The acyl carrier protein of Photorhabdus luminescens presents a chemically mixed site, with acidic and basic side chains, exposed backbone and small hydrophobic patches spread over helices and loops. An antibody Fv has to satisfy the polar groups it buries there while still packing closely. Every structure and binding outcome described here was computed, and none was measured.

Target sequence: MNQLEIVARESLVASLTISITAQAISLQENMSDAYGLTSLNKVLFITSLCNKMKIDLSRFTEDDLENMRTLGNVIDILSAHAAT

Starting Fv: VH: QVQLVQSGAEVKKPGASVKVSCKASGYDFTNFNLSWVRQAPGQGIEWMGWIGPAGGSTNYAQKVQGRVTMTTDRSTSTAYMDLRSLRSDDTAVYYCARLPNKFFAPINPEYRRIVWGQGTTVTVSS VL: DVVMTQSPLSLPVTLGQPASISCRSSQSLLDSNGDNYLNWFQQRPGQSPRRLIYKASNRDSGVPDRFSGSGSGTDFTLKISRVEAEDVGFYYCMQSFGLRRTFGGGTKVEIK

Binder residues are marked HC (heavy chain) or LC (light chain) and numbered sequentially along each chain; unmarked residues belong to the target. In the starting model, CDR-H2 surrounded Asp76, CDR-H3 lay against Leu4, Met53 and the C-terminal residues, and the light chain met Asp56 and Arg59.

The first change was LC Tyr54Leu, at a framework position that only grazed Thr84. In simulations of the complex, the variant was predicted to bind more favorably, and it became the baseline. The leucine packed against Thr84, suggesting that a smaller, branched side chain fitted the target's terminus better.

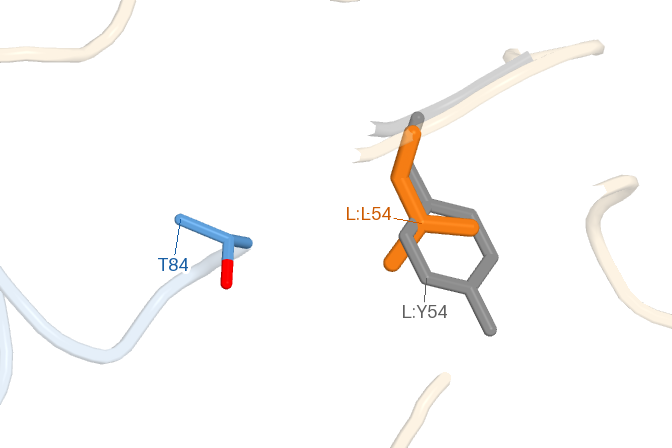
LC Tyr54Leu beside Thr84, with the old side chain gray, the new one orange and target residues blue. Each close-up shows one of several predicted models, with close polar atoms joined by dashes; some don't hold up in repeat predictions, and the text doesn't count them.

LC Phe97Tyr altered a CDR-L3 residue that packed against Arg59 and hydrogen-bonded to it through the backbone. With this change, predicted engagement was severely impaired. The pose shifted, the tyrosine met Thr21 instead, and HC Ala54 and HC Gly55 lost their bonds to Asp76. The added hydroxyl may have been hard to accommodate in the original arrangement.

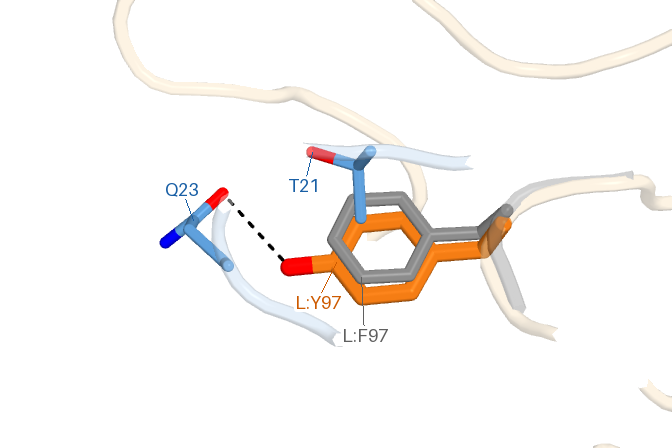
LC Phe97Tyr near Thr21 and Gln23, with the baseline superimposed on the new pose.

LC Gly98Arg replaced a glycine that had only brushed Arg59 and His81. Predicted affinity increased, and the change joined the baseline. The arginine hydrogen-bonded to the backbone of Ser58 and Arg59, while LC Phe97 gained packing on Ser58. Guanidinium is a good donor to carbonyl oxygens, which probably outweighed placing more positive charge near Arg59.

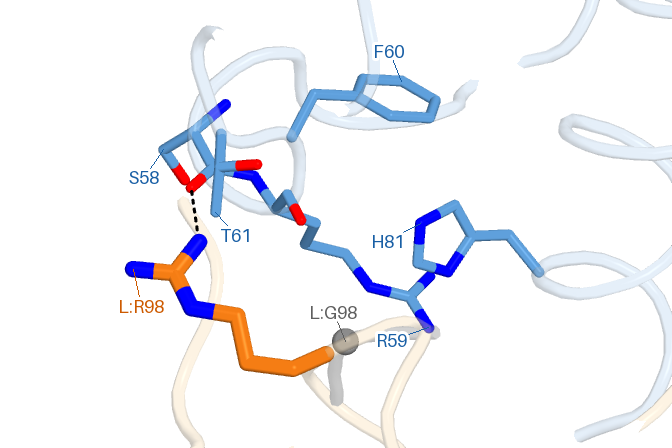
LC Gly98Arg with Ser58, Arg59, Phe60, Thr61 and His81.

HC Gly55Asp changed a CDR-H2 glycine whose backbone bonded to Asp76. The computed verdict was much worse binding. No reliable pose emerged, so the cause is uncertain, although losing glycine's flexibility and bringing a carboxylate near Asp76 could both have contributed.

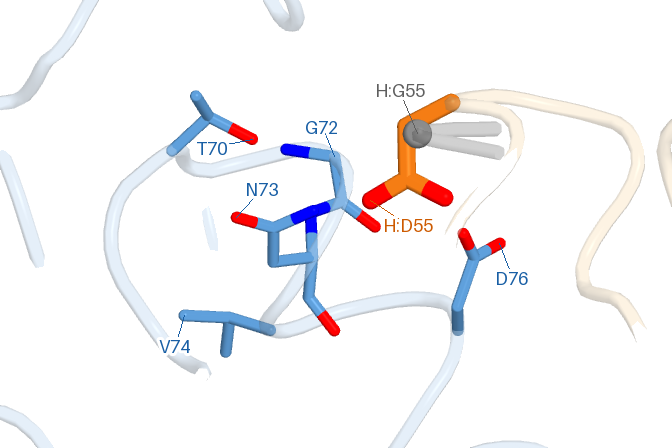
HC Gly55Asp superimposed on the baseline pose, near Thr70, Gly72, Asn73 and Asp76.

One design combined HC Gly56Asn/Phe103Leu with LC Leu54Ser/Phe97Gln. HC Gly56 had bonded to Asp76, HC Phe103 had packed on Leu4, Met53 and Ala82, LC Leu54 lay lightly against Thr84, and LC Phe97 covered Ser58 and Arg59. Modelled binding was greatly impaired. HC Asn56 found several new hydrogen bonds and HC Leu103 packed on Ile55 and Ala82, but LC Gln97 scarcely reached Arg59, and HC Asn33 and HC Ser57 each lost a bond to Asp76. Weakening both contact centers may explain the result, though no single change can be blamed.

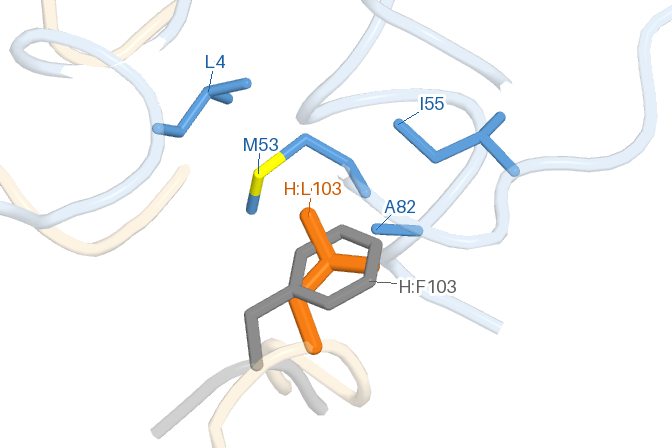
HC Phe103Leu among Leu4, Met53, Ile55 and Ala82, with the baseline superimposed on the new pose.

In HC Asn31Asp/Ala54Val/Phe103Leu/Arg112Asn, HC Phe103 was again taken from its hydrophobic patch. HC Asn31 had just reached Asn2, HC Ala54 had contacted Gln28, Gly72, Ile75 and Asp76, and HC Arg112 had no stable partner. The predicted complex was more favorable, and all four changes entered the baseline. HC Asp31 hydrogen-bonded to Asn2, HC Val54 kept Ile75 and Asp76, HC Leu103 packed on Leu4 and Met53, and HC Asn112 remained out of contact. HC Pro100 and HC Lys102 also formed backbone-to-backbone bonds with Thr84 and Ala82. These polar additions plausibly helped, but the credit belongs to the set.

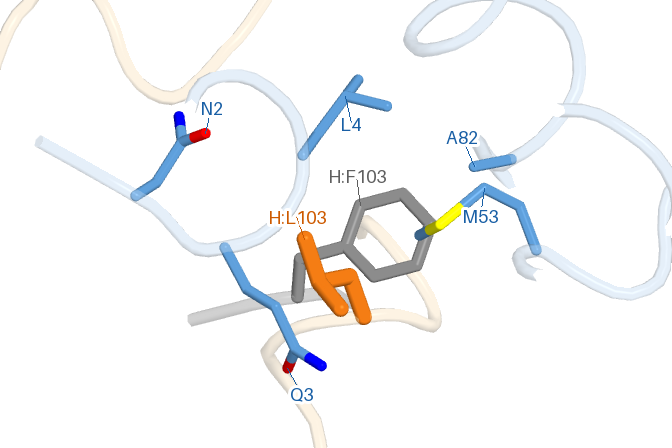
HC Phe103Leu with Asn2, Gln3, Leu4, Met53 and Ala82.

HC Gly55Tyr/Gly56Leu with LC Asn33Leu/Leu54Phe replaced both glycines bonded to Asp76, along with residues that skimmed Lys54 and Thr84, respectively. Engagement was predicted to suffer badly. HC Tyr55 packed on Leu27, Gln28 and Gly72, LC Leu33 packed on Lys54, and the backbone bonds to Asp76 survived. However, HC Val54 left Ile75, and the recently gained bonds to Asn2 and Thr84 disappeared. Bulk in CDR-H2 may have displaced the heavy chain, although this design did not isolate that effect.

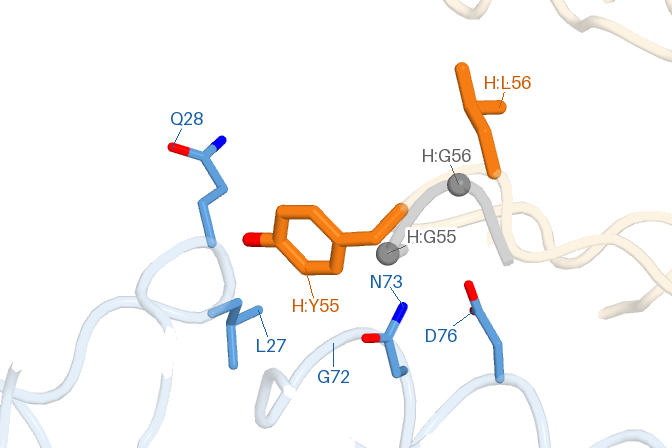
HC Gly55Tyr/Gly56Leu facing Leu27, Gln28, Gly72, Asn73 and Asp76.

LC Tyr37Glu replaced a ring that packed on Arg59 and hydrogen-bonded to it. Computed affinity held, and the baseline was retained. The glutamate kept the packing and formed a salt bridge, apparently an even trade, perhaps because burying a charge is costly.

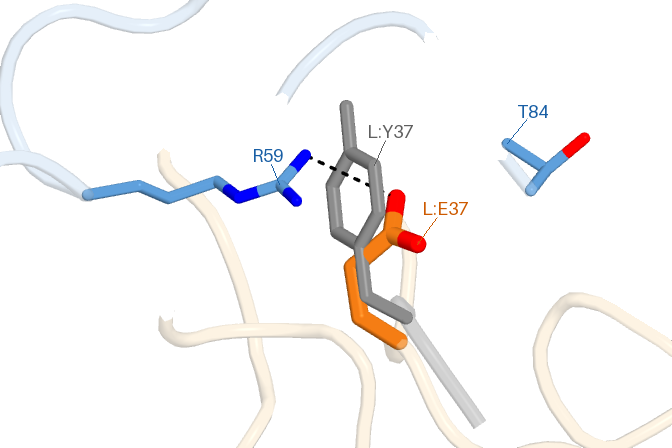
LC Tyr37Glu with Arg59 and Thr84.

LC Lys55Phe changed a CDR-L2 residue in marginal contact with Thr84. Predicted binding was steady, and the change was not kept. The ring packed on Thr84, but this extra contact at the chain's end seemed worth little.

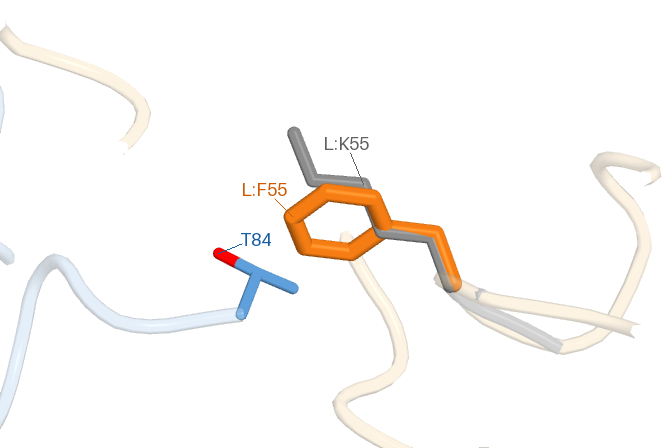
LC Lys55Phe beside Thr84.

HC Ser57Ile removed a hydroxyl that hydrogen-bonded to Asn73 and Asp76. Modelled binding was impaired. Isoleucine packed on Asn73 and kept the backbone bond to Asp76, while HC Trp50 lost contact with Ile77. Hydrophobic packing was probably a poor substitute for the hydroxyl's bonds.

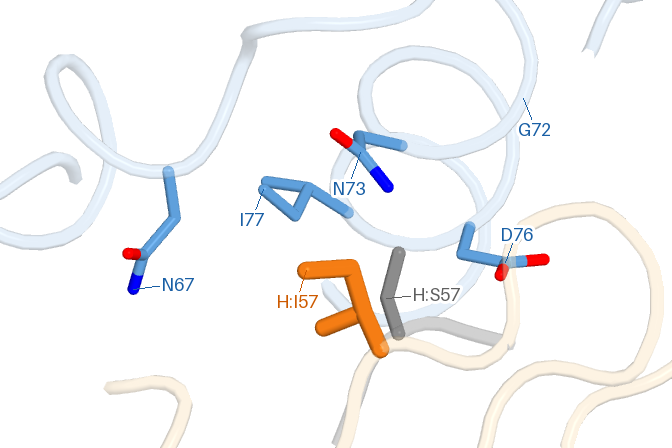
HC Ser57Ile among Asn67, Gly72, Asn73, Asp76 and Ile77.

HC Ser57Gly removed that same side chain from Asn73 and Asp76 altogether. The variant was predicted to bind less favorably than the baseline. Only the backbone bond to Asp76 remained. Since both a larger and a smaller residue fell short, the hydroxyl itself was the likely asset.

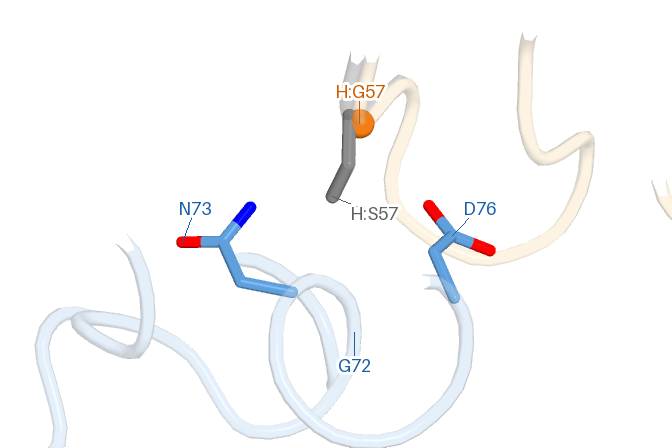
HC Ser57Gly with Gly72, Asn73 and Asp76.

LC Asp31Asn neutralized a carboxylate that sat against the similarly charged Asp56. Predicted engagement was preserved, leaving the baseline in place. The amide bonded to Asp56 and Ser58 and packed on Arg59, but LC Arg98 lost its bond to Ser58 and HC Leu103 left Met53. The gains and losses may have cancelled.

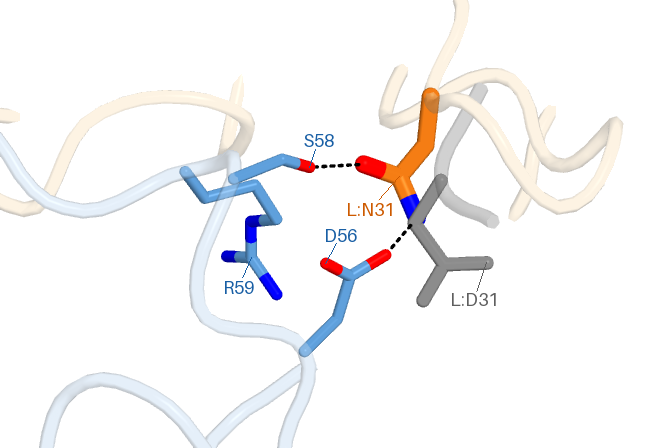
LC Asp31Asn with Asp56, Ser58 and Arg59.

HC Leu34Ile altered a CDR-H1 residue with no persistent target contact. Modelled affinity stayed about level, and the change was not adopted. Isoleucine also made no contact, as might be expected for a conservative swap away from the interface.

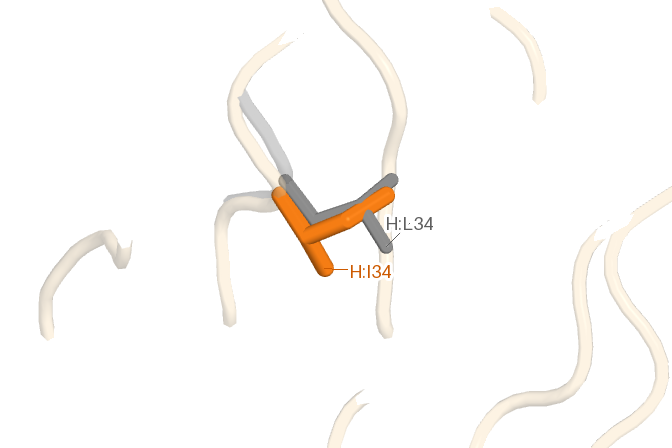
HC Leu34Ile, with no target residue close enough to be drawn.

HC Gly55Thr returned to the glycine whose backbone bonded to Asp76. The prediction was far weaker binding. Threonine kept that bond, added others to Asn73 and Asp76 and packed on Gly72, yet HC Val54 lost Ile75. The contacts alone hardly explain so large a drop; the loop may need a backbone conformation that only glycine adopts easily.

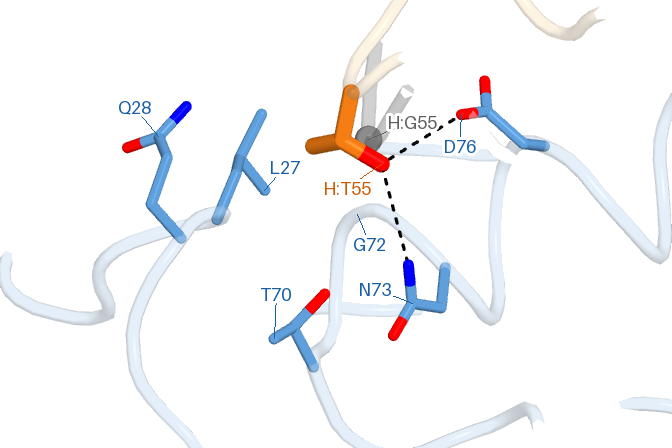
HC Gly55Thr among Leu27, Gln28, Thr70, Gly72, Asn73 and Asp76.

HC Gly55Phe was combined with LC Asn33Ser/Tyr37Lys/Ser96Thr. The glycine had bonded to Asp76, LC Asn33 had grazed Lys54, and LC Tyr37 and LC Ser96 had both bonded to Arg59. Predicted binding was impaired. HC Phe55 packed on Gln28, Thr70, Gly72 and Asn73, LC Ser33 lost contact, LC Thr96 kept its backbone bond, and LC Lys37 put a positive charge against Arg59. Repulsion and the missing glycine were both plausible causes, but could not be separated.

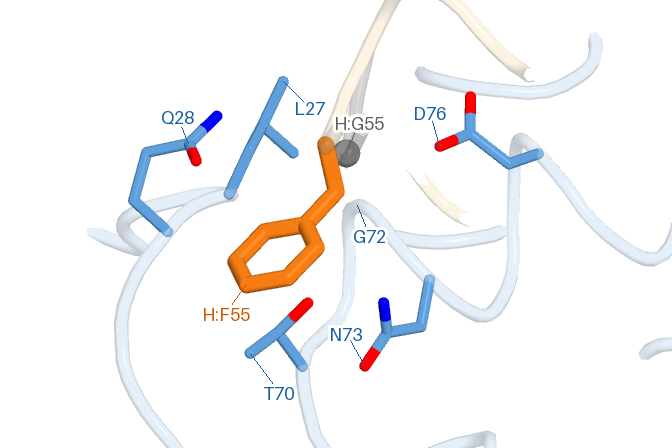
HC Gly55Phe among Leu27, Gln28, Thr70, Gly72, Asn73 and Asp76.

The best design overall carried LC Tyr54Leu/Gly98Arg and HC Asn31Asp/Ala54Val/Phe103Leu/Arg112Asn. It was predicted to bind far better than the starting Fv, with a confidently modelled interface.

Final Fv: VH: QVQLVQSGAEVKKPGASVKVSCKASGYDFTDFNLSWVRQAPGQGIEWMGWIGPVGGSTNYAQKVQGRVTMTTDRSTSTAYMDLRSLRSDDTAVYYCARLPNKLFAPINPEYNRIVWGQGTTVTVSS VL: DVVMTQSPLSLPVTLGQPASISCRSSQSLLDSNGDNYLNWFQQRPGQSPRRLILKASNRDSGVPDRFSGSGSGTDFTLKISRVEAEDVGFYYCMQSFRLRRTFGGGTKVEIK

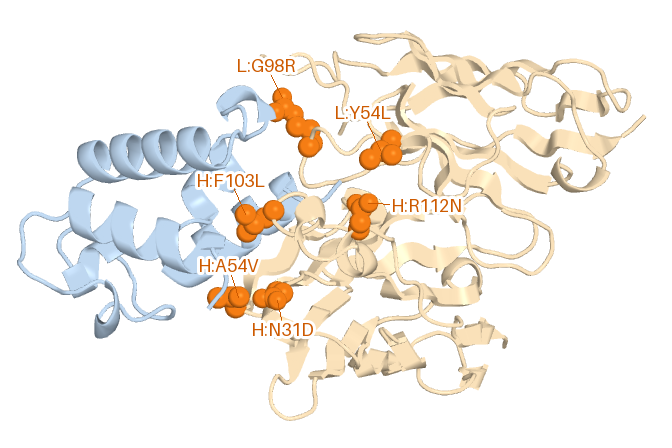
The final complex, with the target pale blue, the binder pale orange and side chains that differ from the start as orange spheres.

For this target, the predictions favor two polar anchors. At Asp76, they favor glycines at HC 55 and 56, bonding through the backbone, and a hydroxyl at HC 57, with HC Trp50 and HC Val54 packing alongside. At Arg59, they favor phenylalanine at LC 97, an arginine at LC 98 reaching the target's backbone, and either tyrosine or glutamate at LC 37. Leucine was favored at LC 54 and, within a set of changes, was compatible with the Leu4 and Met53 patch at HC 103. The changes to avoid are replacing HC Gly55, removing the HC Ser57 hydroxyl, making LC 97 more polar and, less certainly, putting a positive charge at LC 37. Added contacts did little for predicted binding when they came at the expense of existing ones.